Nanobody substitutions at the surface of Pseudomonas SinR

A loop tyrosine marked one side of the binding site on SinR, a Pseudomonas protein, while the edge of a strand and its neighboring helices formed the other. All structures and outcomes here are computational predictions, and no effect on binding has been measured experimentally.

Target sequence: MPQYLITYDLHQSGRNYEKVKQGITALGESAKLLESVWLVSHPYTASQIVDHLKVFIDGNDSVAVIELGKNWSTLRVLSEGVTFLKKHRP

Starting nanobody: QVQLQESGGGLVQAGGSLRLSCAASGSIFIGATMGWYRQAPGKEREFVAGILIGGYARYADSVKGRFTISRDNAKNTVYLQMNSLKPEDTAVYYCAVKQSTYSGSTTYYYEVKTYWGQGTQVTVSS

Folding the sequences together gives this model.
């Protein structure tokens, strides 16, 4: 089961962070790491995840999906993201 | 809660076809993954096919090219068209819905929960 980092940049006035959260959390097990960064566990490819996320963002918004490697480190991030990393990358 | 009702199983000769259906009801989140698993006697339950709301399908290698999954989002129903059936396809077929559930005091960590149907028997005779 691959894990991914998802990061986004929402540019629209009235930007809908709740909608992008809905799209990310619909992928399954997920945790917030930073203000615009989530971690997810999902069996699809990065490009399929991007296509899924298009439904939840506007045409001017940016999103990136990057598969996690084994080596990681964090400093002053959300504890939920650290919990996710320790679970999936012990 | 999510309730799943499978139908369409039965006895069929090798080389034949069956179409399974699964109607899902209850609290189904947008973007939930729907799919099919199967379990033969003495074996672990195995993935057969899955589909996202956008129509992206994924198949186990053993069924690729013979089985087709599809989804009717308006009816919350998933279908499995099984063609060119083999005796090795004999199993109980389970519908599954996978969706996120809240797991803590904040909305910053989500777990996945799998909801299962009761299963439908598919028997392929030679």
């Amino acid at each position: 089961m691959p894990q991914y980092l998802i990061t986004y940049d929402l540019h629209q006035s009235g930007r809908n962070y709740e909608k992008v959260k809905q799209g990310i959390t619909a992928l399954g097990e997920s945790a917030k790491l930073l203000e615009s960064v989530w971690l997810v566990s999902h069996p699809y490819t990065a490009s399929q995840i991007v296509d899924h996320l298009k439904v939840f963002i506007d045409g001017n918004d940016s999103v990136a999906v990057i598969e996690l490697g084994k080596n990681w480190s964090t400093l002053r991030v959300l504890s939920e993201g650290v919990t996710f990393l320790k679970k999936h990358r012990p | 809660q999510v309730q799943l009702q499978e139908s369409g199983g039965g006895l069929v000769q090798a080389g034949g076809s069956l179409r399974l259906s699964c109607a899902a009801s209850g609290s189904i989140f947008i973007g939930a993954t729907m799919g099919w698993y199967r379990q033969a006697p003495g074996k672990e339950r195995e993935f057969v096919a899955g589909i996202l709301i956008g129509g992206y399908a994924r198949y186990a290698d053993s069924v690729k090219g013979r089985f087709t999954i599809s989804r009717d989002n308006a009816k919350n129903t998933v279908y499995l068209q099984m063609n060119s059936l083999k005796p090795e396809d004999t199993a109980v077929y389970y519908c599954a819905v996978k969706q996120s559930t809240y797991s803590g005091s904040t909305t910053y960590y989500y777990e996945v929960k799998t909801y299962w149907g009761q299963g439908t028997q598919v028997t392929v005779s030679s």

Numbering runs sequentially along each chain, without an antibody scheme. At the start, the nanobody's CDR2 loop gathered around that tyrosine, SinR Tyr44. Its CDR3 loop paired backbone to backbone with SinR Ser30 and Lys32 and laid aromatic side chains on the nearby surface. Each candidate was made from the current lead, initially this design, and compared with it.

1. Lysine in place of Tyr56 (CDR2), with valine in place of Thr107 (CDR3), scored below the starting design. Tyr56 had rested on SinR Tyr44 and hydrogen-bonded to SinR Asp51, while Thr107 had bonded to SinR Lys21. The candidate could not be placed reliably, so what became of those contacts was unclear.

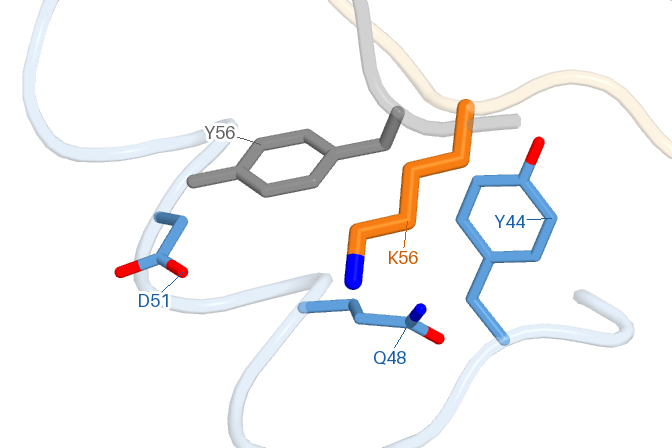
Lysine in place of Tyr56 near SinR Tyr44, Gln48 and Asp51, with the old side chain gray, the new one orange and target residues blue. Each close-up shows one of several predicted models, with close polar atoms joined by dashes; a bond that most other predictions lack is treated as absent in the text.

2. Tyrosine in place of Leu52 (CDR2) and threonine in place of Tyr109 (CDR3) were predicted to diminish binding sharply. No dependable binding geometry emerged. Tyr109 had covered SinR Ala31, Glu80, Thr83 and Phe84 and hydrogen-bonded to the target's Glu29, a span probably beyond a short threonine.

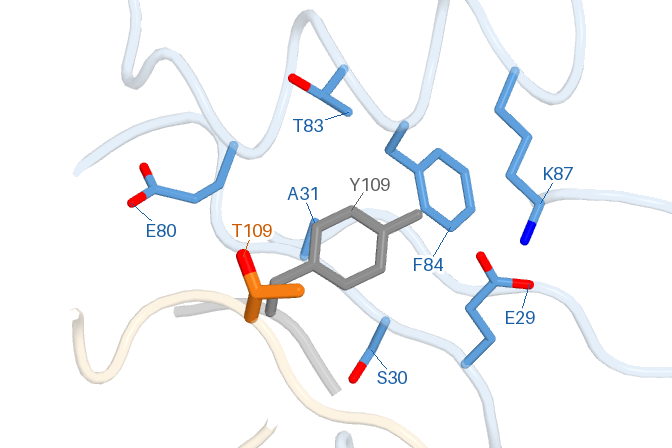
Threonine in place of Tyr109, with SinR Glu29, Ala31 and Phe84.

3. With methionine in place of Leu52 and tryptophan in place of Tyr110 (CDR3), the candidate scored above the starting design and became the current lead. The flexible methionine reached SinR His42 as well as Tyr44. Tryptophan gave up contact with SinR Lys21 but kept the backbone pairing and lay against the target's Thr25 and Trp38, which may suit a broader ring.

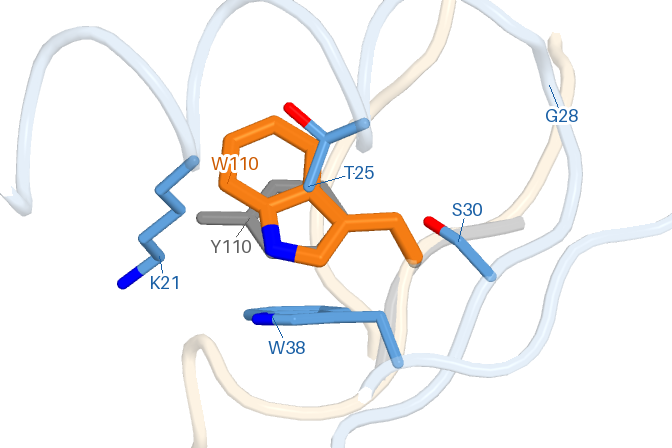
Tryptophan in place of Tyr110 beside SinR Thr25, Ser30 and Trp38.

4. Aspartate in place of Gly50 (CDR2), together with alanine in place of Thr107, was predicted to boost binding greatly, and both were kept. Glycine had made no lasting contact, whereas aspartate hydrogen-bonded to SinR Tyr44. The nanobody's Arg58 also gained a bond there, and its Met52 reached SinR Gln48. This added anchoring plausibly outweighed the bond to SinR Lys21 that alanine forfeited.

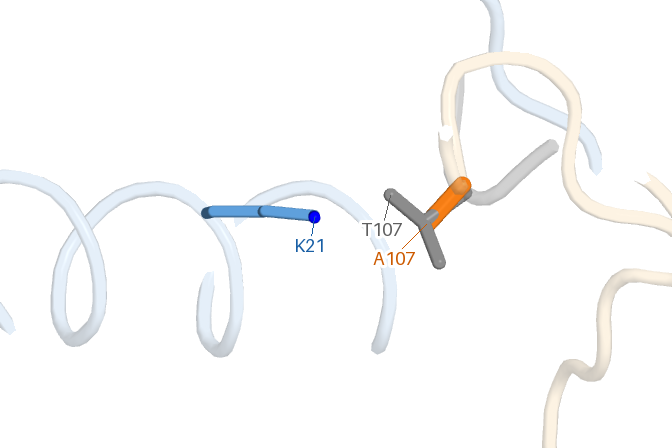
Alanine in place of Thr107 near SinR Lys21.

5. A candidate carrying lysine in place of Ala107 and threonine in place of Val112 (CDR3) scored far below the current lead. Lysine only grazed SinR Trp38. Threonine traded valine's packing on SinR Gly28 and Glu29 for a bond to the latter's backbone, and the nanobody's Tyr108 left SinR Leu78. These modest shifts did not explain so large a drop.

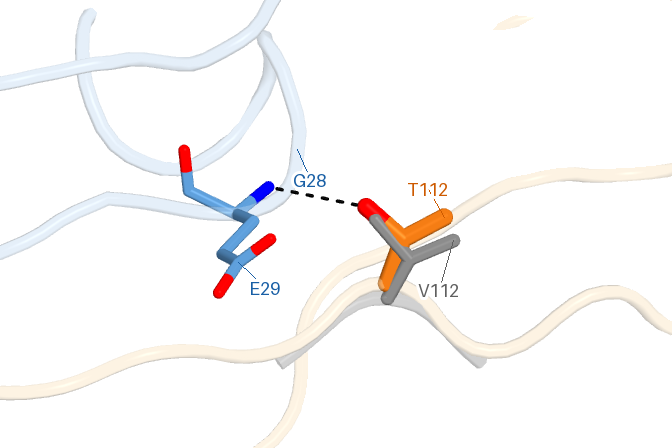
Threonine in place of Val112 beside SinR Gly28 and Glu29.

6. Serine in place of Gly31 (CDR1) and leucine in place of Ala57 (CDR2) were predicted to diminish binding. Neither position had much contact before or after. Despite new contacts elsewhere, the nanobody's Ile30 left SinR Phe56 and its Asp50 lost a bond to SinR Tyr44, suggesting that the added bulk shifted the loops.

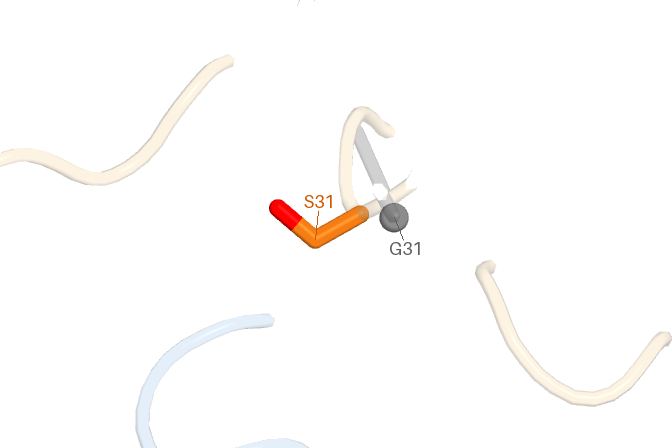
Serine in place of Gly31, with the old binder laid onto the new pose and no target residue near enough to draw.

7. Asparagine in place of Gly54 (CDR2), paired with threonine in place of Val112, scored above the current lead and replaced it. Asparagine brushed SinR Gln48, Asp51 and His52, polar neighbors that glycine had not engaged. Threonine bonded to the backbone of SinR Glu29, as it had in candidate 5, so that bond alone did not account for the gain.

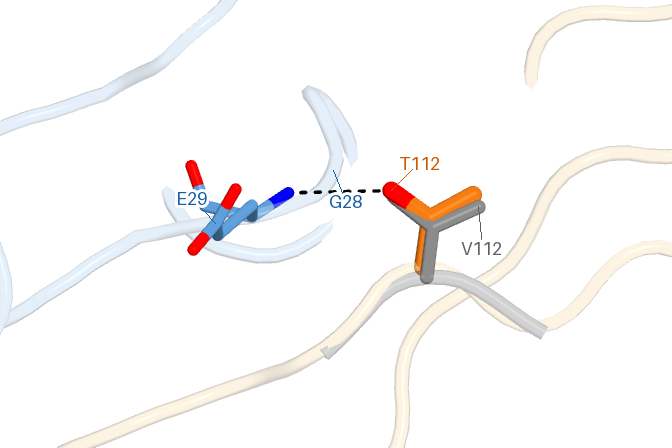
Threonine in place of Val112, with SinR Gly28 and Glu29.

8. Valine in place of Gly31 and tryptophan in place of Ser100 (CDR3) scored far below the current lead. The model found no convincing pose. Ser100 had sat against SinR Gly28 and bonded to the backbone of SinR Thr25, a close approach that probably left little room for a large ring.

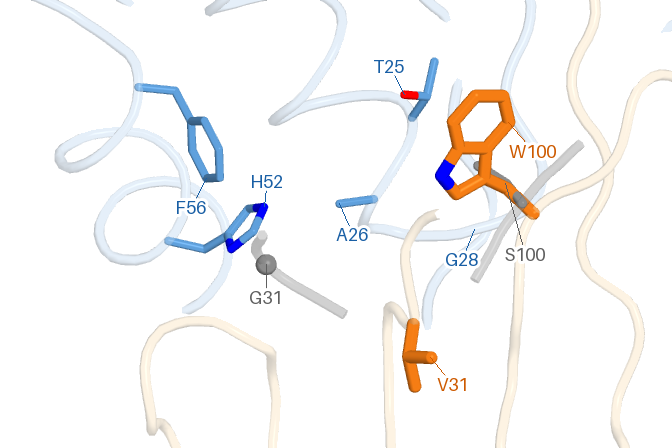
Tryptophan in place of Ser100 and valine in place of Gly31, near SinR Thr25, Ala26 and Gly28.

9. Leucine in place of Ile30 and aspartate in place of Thr33 (both CDR1), plus lysine in place of Tyr109, were predicted to diminish binding severely. The complex was too uncertain to interpret. Ile30 had contacted SinR Phe56, and Thr33 had skimmed SinR His42. Despite acidic target residues nearby, lysine may have been a poor replacement for Tyr109's flat ring.

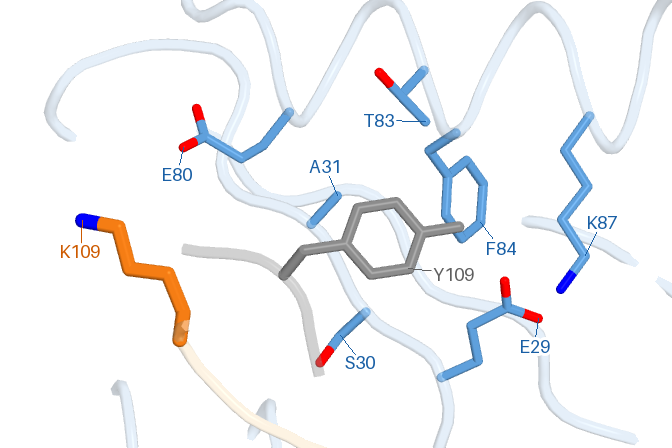
Lysine in place of Tyr109, laid onto the earlier design's pose near SinR Glu29, Glu80 and Phe84.

10. Phenylalanine in place of Ala57, with tyrosine in place of Ser100, scored far below the current lead. Phenylalanine, like alanine, hardly reached SinR Tyr44. Tyrosine leaned on SinR Thr25 without serine's hydrogen bond, and the nanobody's Tyr56 lost its backbone bond to SinR Tyr44. Again, a ring seemed ill suited to position 100.

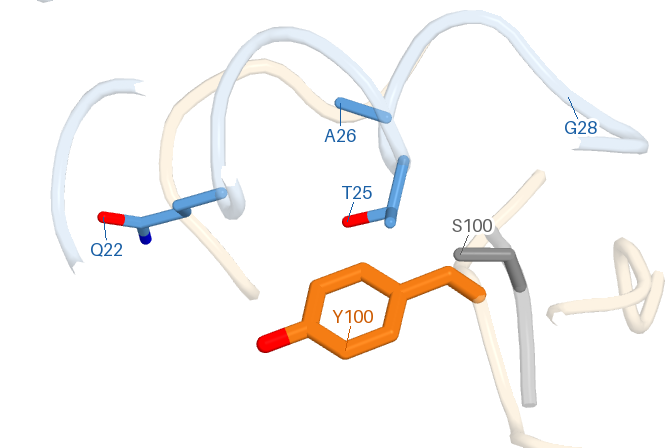
Tyrosine in place of Ser100 near SinR Thr25 and Gly28.

11. Proline in place of Ile30 and glycine in place of Tyr56 were predicted to diminish binding substantially. Proline no longer met SinR Phe56. Glycine preserved the backbone bond to SinR Tyr44 but, lacking a side chain, surrendered the packing around it and the bond to SinR Asp51.

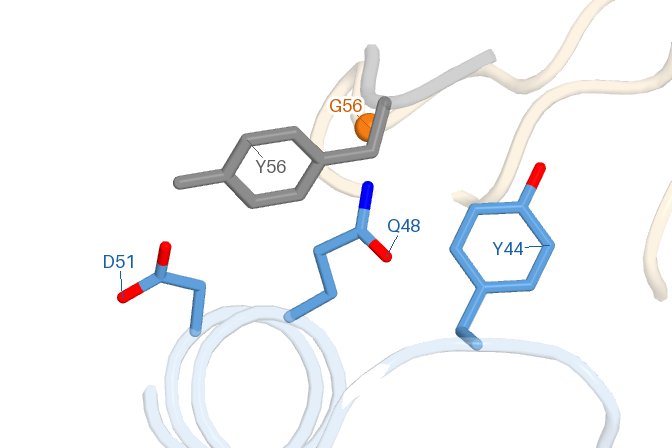
Glycine in place of Tyr56, with SinR Tyr44, Gln48 and Asp51.

12. Serine in place of Ala32 (CDR1) and asparagine in place of Tyr56 scored level with the current lead and were not retained. Serine, like alanine, only brushed SinR Ala26. Asparagine still contacted SinR Tyr44 and Gln48 and hydrogen-bonded to SinR Asp51, suggesting that a neutral amide could do the tyrosine's job.

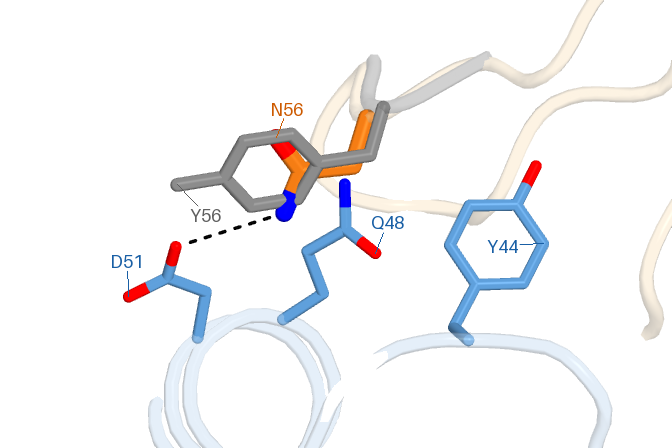
Asparagine in place of Tyr56 beside SinR Tyr44, Gln48 and Asp51.

13. With glutamate in place of Gly31 and phenylalanine in place of Tyr109, the candidate scored far below the current lead. Phenylalanine kept most of the ring contacts but had no hydroxyl for SinR Glu29. Glutamate pressed against SinR Ala26, while the nanobody's Ile30 lost SinR Phe56. Either substitution could have been responsible.

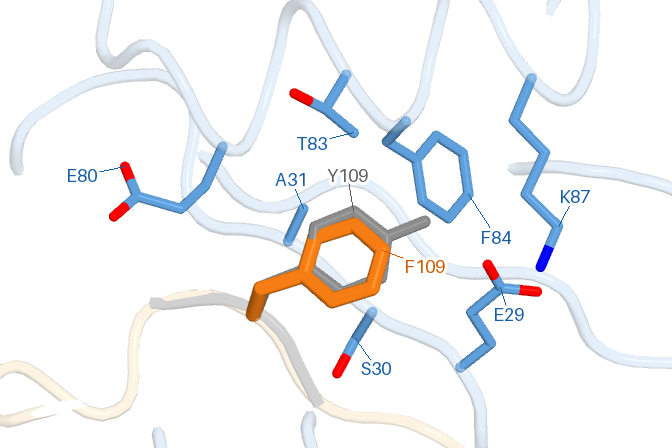
Phenylalanine in place of Tyr109 among SinR Glu29, Ala31, Thr83 and Phe84.

14. Serine in place of Ile53 (CDR2), serine in place of Tyr102 (CDR3) and lysine in place of Ala107 were predicted to boost binding, and this candidate became the current lead. Position 53 gave up packing on SinR Val55, and position 102 remained out of contact. Lys107 bonded to SinR Lys21 through its backbone, which it had not done in candidate 5. The pairing of Lys107 with Thr112 thus appeared to depend on its surroundings.

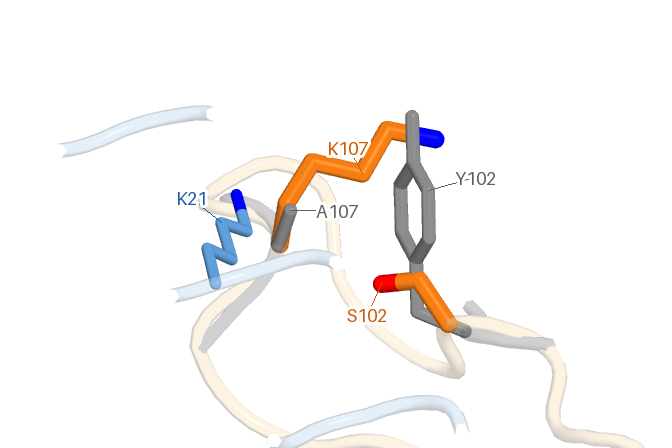
Lysine in place of Ala107 and serine in place of Tyr102, with SinR Lys21.

15. Phenylalanine in place of Asp50 and tyrosine in place of Arg58 (CDR2) scored far below the current lead. Phenylalanine made no stable contact. Tyrosine bonded to SinR His42, but the nanobody's positions 50, 56 and 58 all lost their hydrogen bonds to SinR Tyr44. New packing apparently could not replace that polar network.

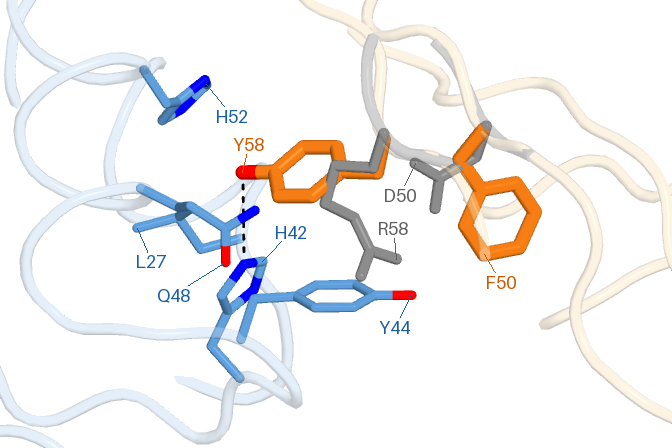
Tyrosine in place of Arg58 and phenylalanine in place of Asp50 near SinR His42, Tyr44 and Gln48, with the old binder laid onto the new pose.

16. Serine in place of Ile30, leucine in place of Met52 and tyrosine in place of Trp110 were predicted to diminish binding markedly. Serine lost SinR Phe56, and leucine held SinR Tyr44 without methionine's reach to the target's Gln48 and His52. Tyrosine kept tryptophan's contacts and added a bond to SinR Lys21, so the visible losses lay in the other loops.

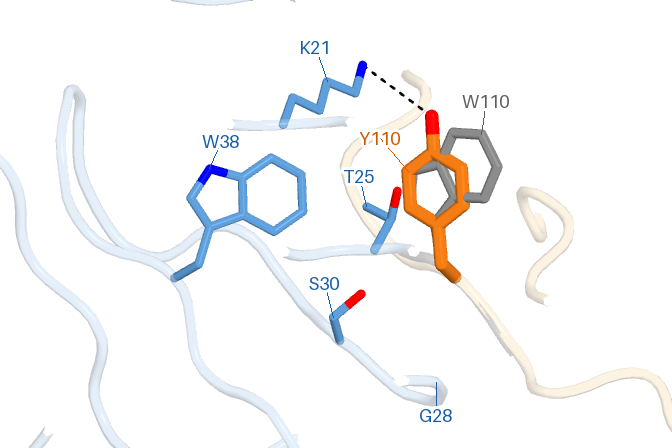
Tyrosine in place of Trp110 beside SinR Lys21, Thr25 and Trp38.

17. Phenylalanine in place of Tyr56, with arginine in place of Trp110, scored far below the current lead. Phenylalanine packed as before but could not hydrogen-bond to SinR Asp51. Arginine kept the backbone pairing yet lost SinR Trp38 and Lys21, perhaps repelled by the lysine's like charge. The nanobody's Thr106 and Tyr108 also lost contacts.

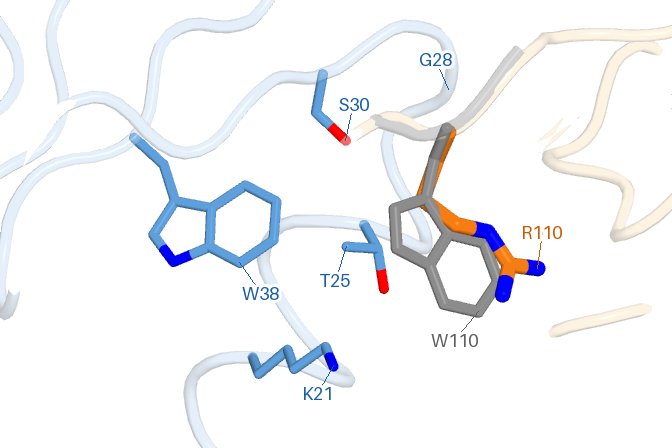
Arginine in place of Trp110, with SinR Lys21, Thr25 and Trp38.

Candidate 14 was the best overall, scoring far above the starting design with a confidently predicted interface.

Final nanobody: QVQLQESGGGLVQAGGSLRLSCAASGSIFIGATMGWYRQAPGKEREFVADIMSNGYARYADSVKGRFTISRDNAKNTVYLQMNSLKPEDTAVYYCAVKQSTSSGSTKYYWETKTYWGQGTQVTVSS

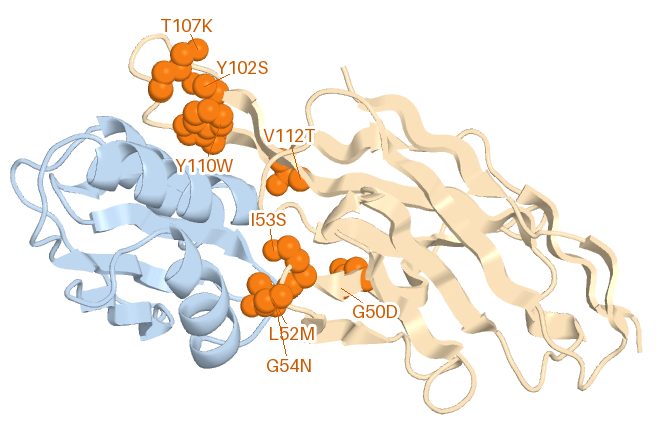
The final complex, with SinR pale blue, the nanobody pale orange and side chains that differ from the start as orange spheres.

No substitution was tried alone, so individual preferences remain inferences. Around SinR Tyr44, the predictions favored hydrogen bonding from the nanobody's Asp50 and Arg58, a long flexible Met52, and a neutral side chain at position 56, tyrosine or asparagine, able to bond to SinR Asp51. In CDR3 they favored preserving the backbone pairing of Tyr108 and Trp110 with the target strand, with tryptophan against SinR Trp38. Tyr109 supplied both a ring for SinR Phe84 and a hydroxyl for SinR Glu29.

The predictions also favored the nanobody's hydrophobic Ile30 against SinR Phe56, and small residues at Gly31, Ala57 and Ser100. They argued against enlarging those small residues, replacing the ring at position 109 or 110 with a positive charge, or trading the hydrogen bonds around SinR Tyr44 for aromatic bulk.